The target was a MalT-like TPR region domain-containing protein from Cloacibacillus: MYSILAGELENASSLLEQSYNLFRSRKLCDHTLYNIACILNYQASVEKYQANYPATLKYYVKAISICEENGVMNGLSVFYTNMGQVLYKLGRQERSKEYFLKSENLYHSIHTNWSRALTESYLALILFNEGNYRESAAYLSQSLALADKLKNVYESTYNYCVARIIRRELPRSAEAARYYEKVLERDFDYYDQKAEAGFRIMNINDPALRLL

The starting design was a 74-residue minibinder: SKAEKALKRFKKLIKQLKKKLKKASEEVKAFVAFLLAKTIIASDEFKMAPDLDLFAADANKTIDSYQAEMDAIN

A model of the two together, with the target as the first chain:
Amino acid sequence: MYSILAGELENASSLLEQSYNLFRSRKLCDHTLYNIACILNYQASVEKYQANYPATLKYYVKAISICEENGVMNGLSVFYTNMGQVLYKLGRQERSKEYFLKSENLYHSIHTNWSRALTESYLALILFNEGNYRESAAYLSQSLALADKLKNVYESTYNYCVARIIRRELPRSAEAARYYEKVLERDFDYYDQKAEAGFRIMNINDPALRLL
Amino acid sequence: SKAEKALKRFKKLIKQLKKKLKKASEEVKAFVAFLLAKTIIASDEFKMAPDLDLFAADANKTIDSYQAEMDAIN
């Protein structure tokens, strides 16, 4: 996978940089700025496929910076969520939470739900890790309900990945378990099979590439 | 097979986008270069799949989307 993809990803990287430079030389309006941010997000994806997470974050920072500084709201929830996901992979849970909360707050002021199920599943996981089971269960209930309606394999896969983690690691105390009783209605094997099917569909088998 | 169809469609779309890139004005070239990059990434992801038939439906859906985007560039 890496050797073959490295050659074609270099071609894609070159084209992304060409497109970036061409857009940057144009009049900078909301449409142009949005396209620049989207290109940066794809440049981040190229680095992510090579597990180059420091470079991945640098591209997300640039995309976010452009959008925030210019008031471009389109796609910003996606960029925040992608940033949060990589930060979580890198063990930067507090910074990860900050970006997921930024994305979650945007859903109050925008009418799109891009990446929302993914955002809320990670918030559920982070809150679970913090011992805040009431809030975690609320987010997990929302994200699982959204996952049932999604035709997005990426969001549903990580949603079920979060569900299986919490199902497996839930403390044995009756109090903690009770918050999740009506949220985690299935056993570990159900969520595990759903998550693994999604990873198979996305062809993500290398543990270094799995963000959870 | 659906997988063979997707492979041929990726190849054809990449070829069309390379031709479009060569002929594109500077303004259009930015959009075509971006779309070509996205198409190459999606094609390579599909080729590396452990089971091409499993991924074929999603690949064809992506190709449909990128084809529509290419047709919209004028």

The site was largely helical. The binder's second helix lay along the target from L5 to R26, also meeting target I39, Y42, V46 and Y49, while the following loop and third helix reached the region around target I201. All structures and binding outcomes here come from computation rather than experiment. Each variant was made from the best design so far, called the baseline, and compared with it.

## Variant 1

With E27->W, A30->T and M48->W, the design was a far poorer predicted binder. In the baseline, binder E27 formed a salt bridge with target R26, A30 sat against target L22 and F23, and M48 touched target L5. The variant could not be placed reliably, so lost charge pairing and added bulk were only possible causes.

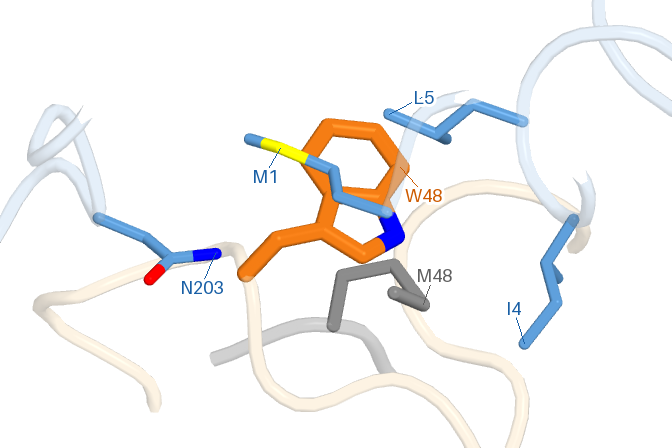
M48->W is shown on the baseline pose, with the old side chain gray, the new one orange, and target M1, I4, L5 and N203 blue. Dashes in these pictures mark polar contacts in a single prediction; a bond that most other predictions lack is treated as absent in the text.

## Variant 2

K29->N, F31->Y and F55->I together scored far below the baseline. The original side chains had rested on target L22, F23 and the region around I201, respectively. Shortening two and adding a hydroxyl to the other may have weakened nonpolar packing, but no dependable pose emerged to check this.

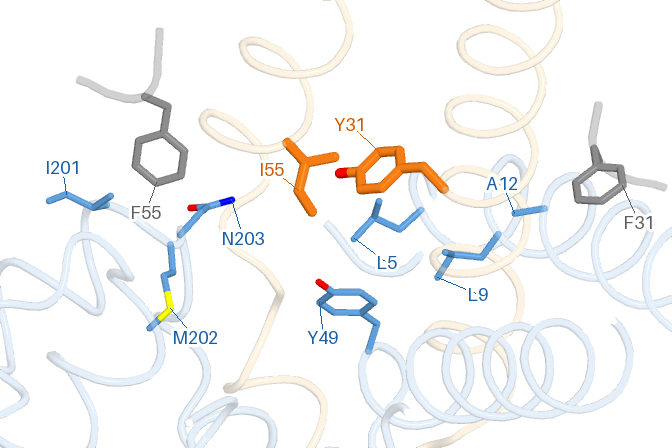
F55->I and F31->Y are overlaid on the baseline pose, with target residues including L5, Y49 and I201.

## Variant 3

The single change L21->M, in the first helix, ranked worse. Both leucine and methionine only grazed target L15 and Q18, so local contacts did not explain the result. Elsewhere, binder E45 lost its packing against target Y49, and binder P50 traded target N203 for I201, suggesting an indirect effect.

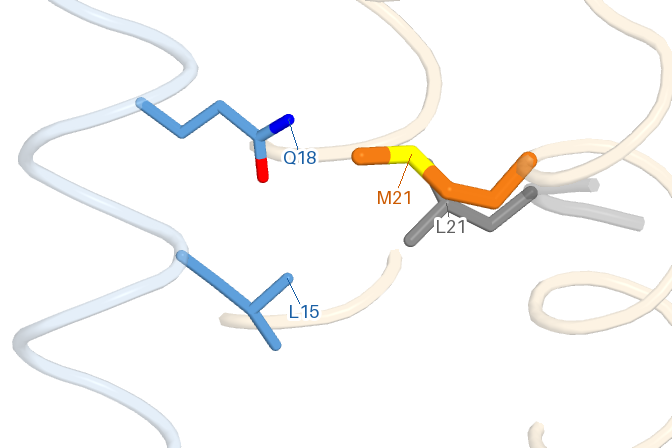
L21->M appears beside target L15 and Q18.

## Variant 4

Predicted binding was weaker with A30->L, D44->E and E45->R. Binder L30 kept alanine's contacts and also reached target R26, while R45 preserved the hydrogen bond to target Y49. Binder E44, like the aspartate before it, held a negative charge near target E8. These largely unchanged contacts pointed to no single cause.

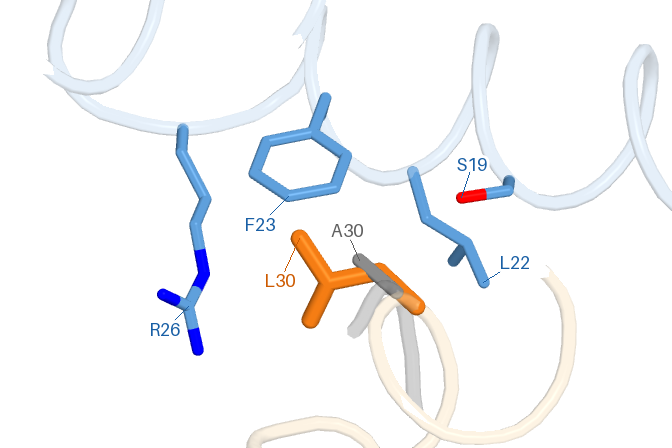
A30->L is drawn with target S19, L22, F23 and R26.

## Variant 5

Combining F31->W, D44->K and M48->W left the ranking about level, and the starting design remained the baseline. Binder W31 extended beyond target F23 to H31 and N35, and W48 added packing against target N203. Binder K44 removed the like-charge pairing with target E8 but formed no salt bridge, touching only target L5. The changes may have been individually neutral or may have offset one another.

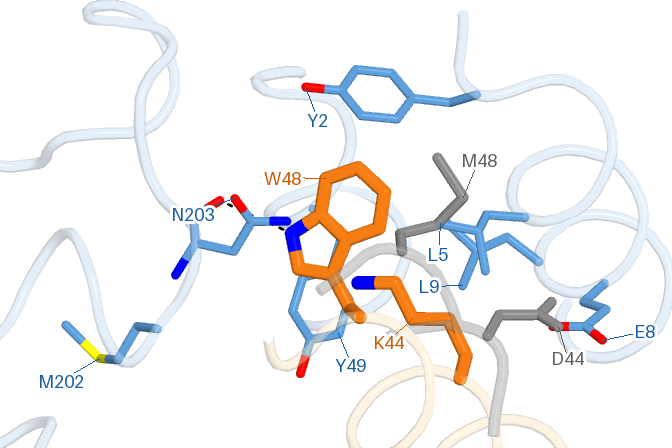
M48->W and D44->K are shown with target residues including L5, E8 and N203.

## Variant 6

The variant carrying A33->L, F34->W and L54->I ranked far worse. Binder A33 had lain against target S19, and F34 among target L16, C38, I39 and Y42, whereas L54 hardly reached target R200. Enlarging adjacent interface residues could have crowded the helix off the surface, though the new placement was too uncertain to tell.

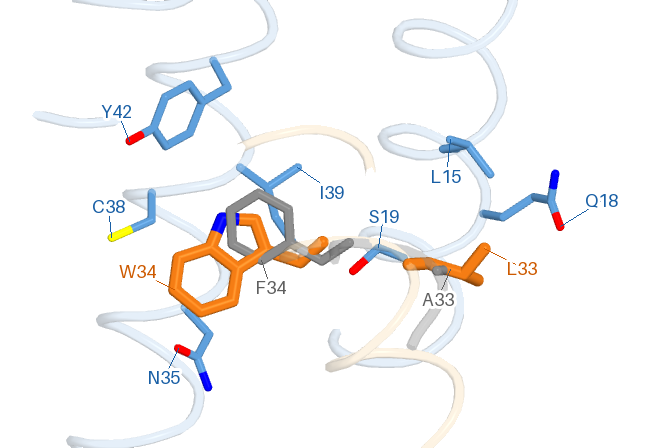
F34->W and A33->L appear with target residues including S19, C38, I39 and Y42.

## Variant 7

L36->G was computed to be strongly unfavorable. The leucine had packed against target L15, and without it the binder had no reliable pose. Glycine removes the nonpolar side chain and tends to destabilize helices, and either effect could have mattered.

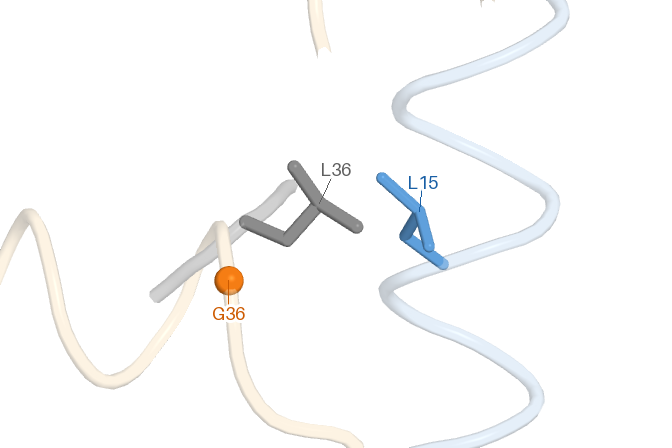
L36->G is shown next to target L15.

## Variant 8

With F34->S, predicted binding was much weaker. The phenylalanine had covered target L16, C38, I39 and Y42, a mostly hydrophobic patch that a small, polar serine probably could not fill. No trustworthy pose was available to show the new contacts.

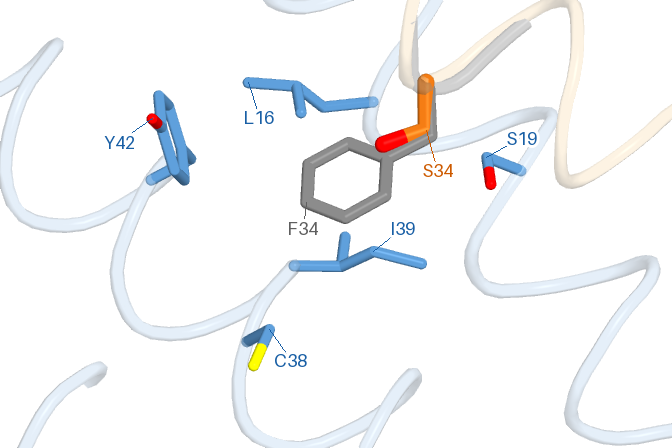
F34->S is overlaid on the baseline pose beside target L16, S19, C38, I39 and Y42.

## Variant 9

D44->V gave a far better predicted binder and became the new baseline. Aspartate had touched target L5 and E8, bringing two negative charges together. Valine kept both neighbors, removed that repulsion and added target L9. Farther away, binder E26 gained a backbone hydrogen bond to target R26.

The position seemed to suit a nonpolar side chain that could pack with the target's leucines. That reading also fitted the earlier glutamate and lysine, both charged and neither reaching target L9, although other changes had accompanied them.

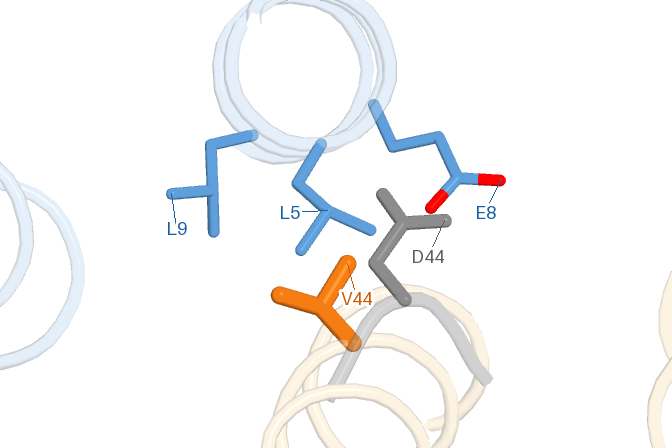
D44->V is drawn with target L5, E8 and L9.

## Variant 10

Adding F31->L, K38->P and F55->V to the V44 baseline made it rank far worse. These positions had contacted target F23, Y42 and I201, respectively. The binder now adopted another pose, with L31 against target Y49, Y154, I204 and L209, P38 against target W114, and V55 just brushing target L15. Proline may have disrupted the main binding helix, but two aromatic rings were lost at the same time.

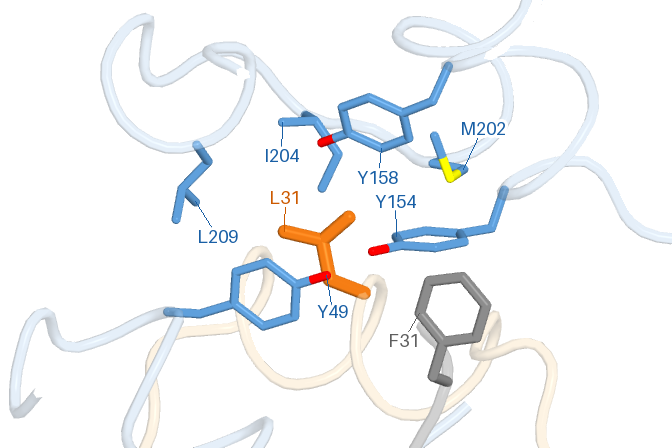
F31->L is shown near target Y49, Y154, I204 and L209, with the old binder superposed on the new pose.

## Variant 11

K29->R, F34->L and M48->T scored above the baseline, and all three were carried forward. Binder R29 stayed against target L22, L34 retained only target I39 from phenylalanine's patch, and T48 lightly touched target L5, whereas M48 in this baseline had rested on target Y49. Binder P50 exchanged target N203 for A197, and binder L54 and F55 both gained target V153.

Smaller side chains may have let the loop and third helix settle more closely, although no change could be credited alone. Contacts lost at a changed residue have to be weighed against the whole interface.

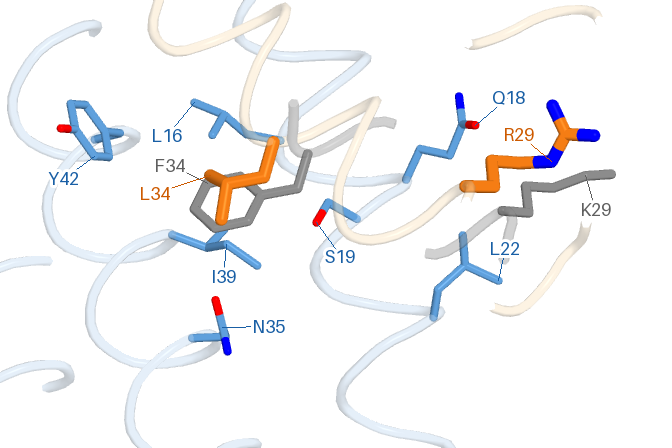
F34->L and K29->R appear with target residues including L16, L22, I39 and Y42.

## Variant 12

R29->K, A30->G and L34->F made a poorer predicted binder. Binder K29 still met target L22, and F34 recovered its broader patch. G30 kept the backbone hydrogen bond to target S19 but lost alanine's packing against target L22 and F23. The missing methyl group was a plausible cause, though inseparable from the two reversions.

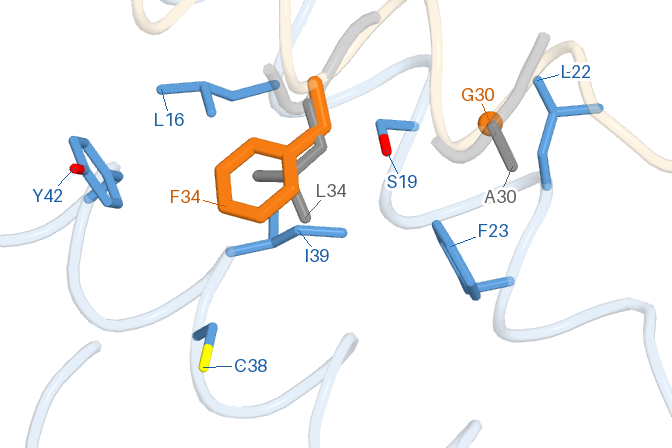
L34->F and A30->G are drawn with target residues including S19, L22, F23 and I39.

## Variant 13

A37->E scored far below the baseline. Alanine had fitted against target A12 and L16, where glutamate would presumably force both bulk and charge into a close, nonpolar contact. The prediction did not settle on a convincing pose.

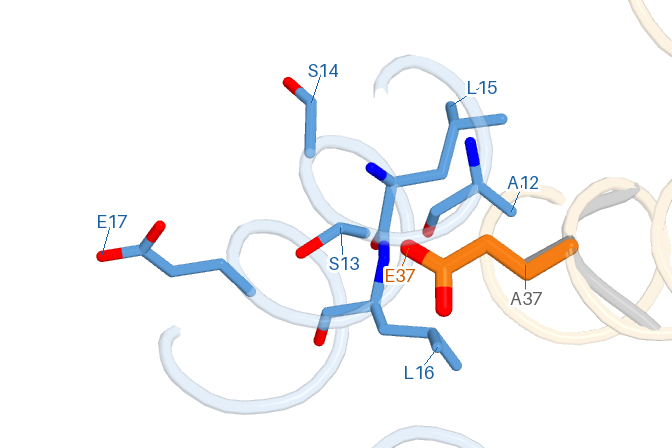
A37->E is overlaid on the baseline pose beside target A12 through E17.

## Variant 14

I41->W was computed to be unfavorable. Isoleucine had contacted target A12, Y42 and V46, and tryptophan gave up A12 while adding target L9, S45 and Y49. Binder F55 gained target M202, but binder P50 and L54 lost target A197 and V153, respectively, and binder E26 lost its hydrogen bond. The large ring seemed to broaden local packing at the expense of the overall fit.

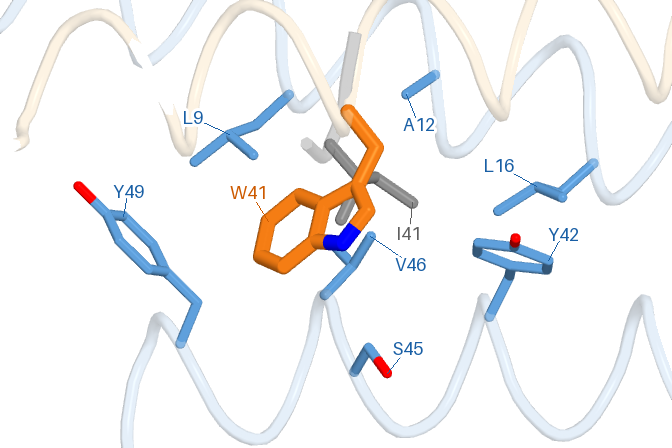
I41->W is shown among target L9, A12, L16, Y42, S45, V46 and Y49.

## Variant 15

Predicted binding was much weaker after L36->W. Tryptophan still lay against target L15, and binder I40 gained target N11, but binder E26, P50 and L54 suffered the same losses as in the previous variant. Since glycine had also fared badly here, the position appeared to prefer a nonpolar side chain of intermediate size.

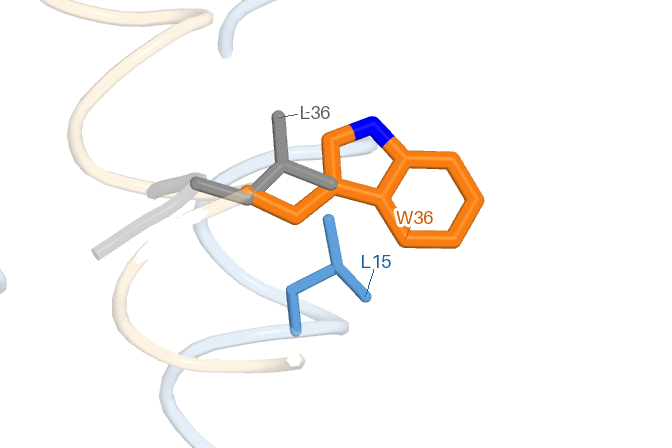
L36->W appears beside target L15.

## Variant 16

A30->V ranked far worse. Valine retained alanine's contacts and added packing against target S19, yet binder E26 lost its hydrogen bond to target R26 and binder R29 came away from target L22. Branching next to the backbone may have been hard to accommodate in this snug helical position. Consistent with that, the earlier combination containing similarly branched threonine had fallen further than those containing leucine or glycine.

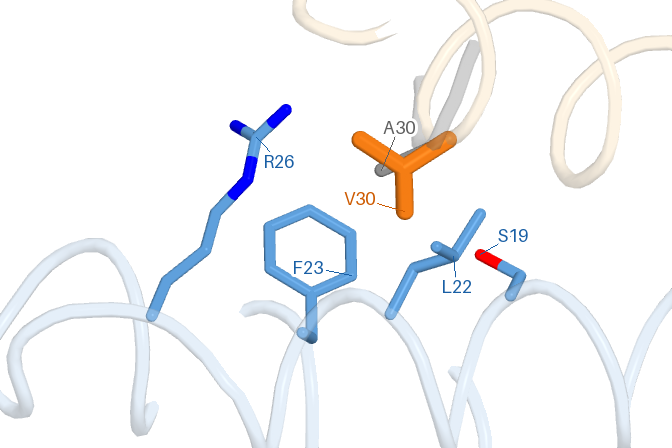
A30->V is drawn with target S19, L22, F23 and R26.

## Variant 17

Together, L21->Q, K38->G and L54->F produced a far poorer predicted binder. Binder Q21 had no consistent target contact, G38 kept little of lysine's packing against target Y42, and position 54 moved from target V153 and K194 to W114.

In the shifted pose, binder F31 and L34 reached target N35, and binder E45 formed a salt bridge with target K48. However, binder E26 and E27 lost their backbone hydrogen bonds to target R26, and R29 left target L22. Any of the changes could have contributed to the shift.

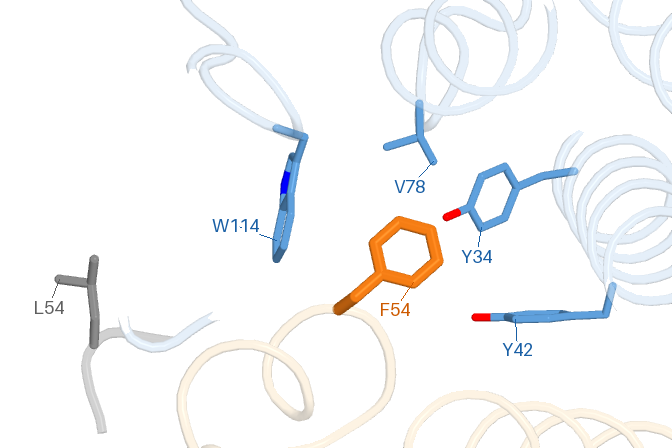
L54->F is shown with target Y34, Y42, V78 and W114, with the old binder superposed on the new pose.

## Variant 18

D58->M was computed to be strongly unfavorable. In the third helix, aspartate had hydrogen-bonded to the backbone of target V153 and Y154. Methionine instead touched target I201, and although binder F55 gained target M202, binder P50 lost target A197, R200 and I201. A carboxylate suits the exposed backbone NH groups at the start of a helix, so D58 probably provided an anchor that methionine could not replace.

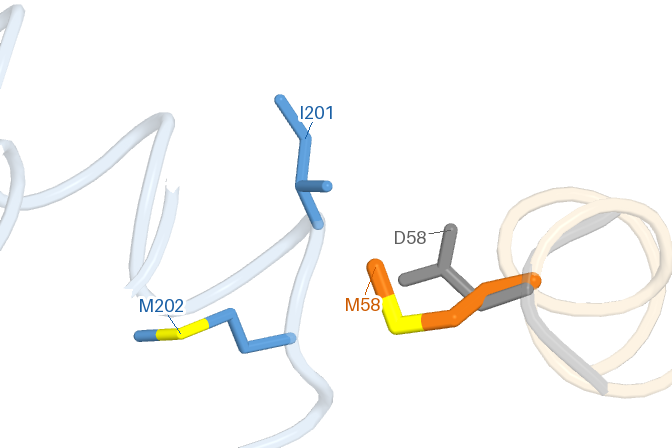
D58->M appears with target I201 and M202, with the old binder superposed on the new pose.

## The resulting design

The best design overall was variant 11, which carried K29->R, F34->L, D44->V and M48->T and was a far better predicted binder than the start: SKAEKALKRFKKLIKQLKKKLKKASEEVRAFVALLLAKTIIASVEFKTAPDLDLFAADANKTIDSYQAEMDAIN

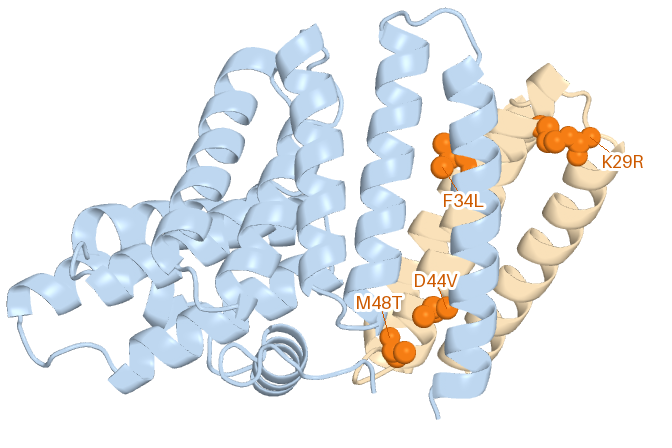
The whole complex is shown with the target pale blue, the binder pale orange, and side chains that differ from the start as orange spheres.

The predictions favored a second helix with a closely fitted, mostly nonpolar face. Alanine suited binder position 30, against target L22 and F23, and position 37, against target A12 and L16. Medium-sized hydrophobic residues suited binder position 36, on target L15, and position 41, on target A12, Y42 and V46. Binder position 34 accepted leucine or phenylalanine beside target I39. The clearest gain came from an uncharged valine at binder position 44, beside target E8 and L9. Binder F31, K38 and F55 also supplied packing, but were never changed alone.

Around this face, the predictions favored aspartate at binder position 58, bonded to the backbone of target V153 and Y154. The final model also paired binder K47 with target E8, D51 with target Q193, and K61 with the backbone of target L150 and K151, though no variant tested these.

By the same predictions, the binder changes to avoid were a negative charge at 37 or 44, branching near the backbone at 30, a small polar residue at 34, glycine at 36, tryptophan at 36 or 41, and loss of the hydrogen bonds at 58. They favored side chains that fitted their own site while leaving both contacting helices seated on the target.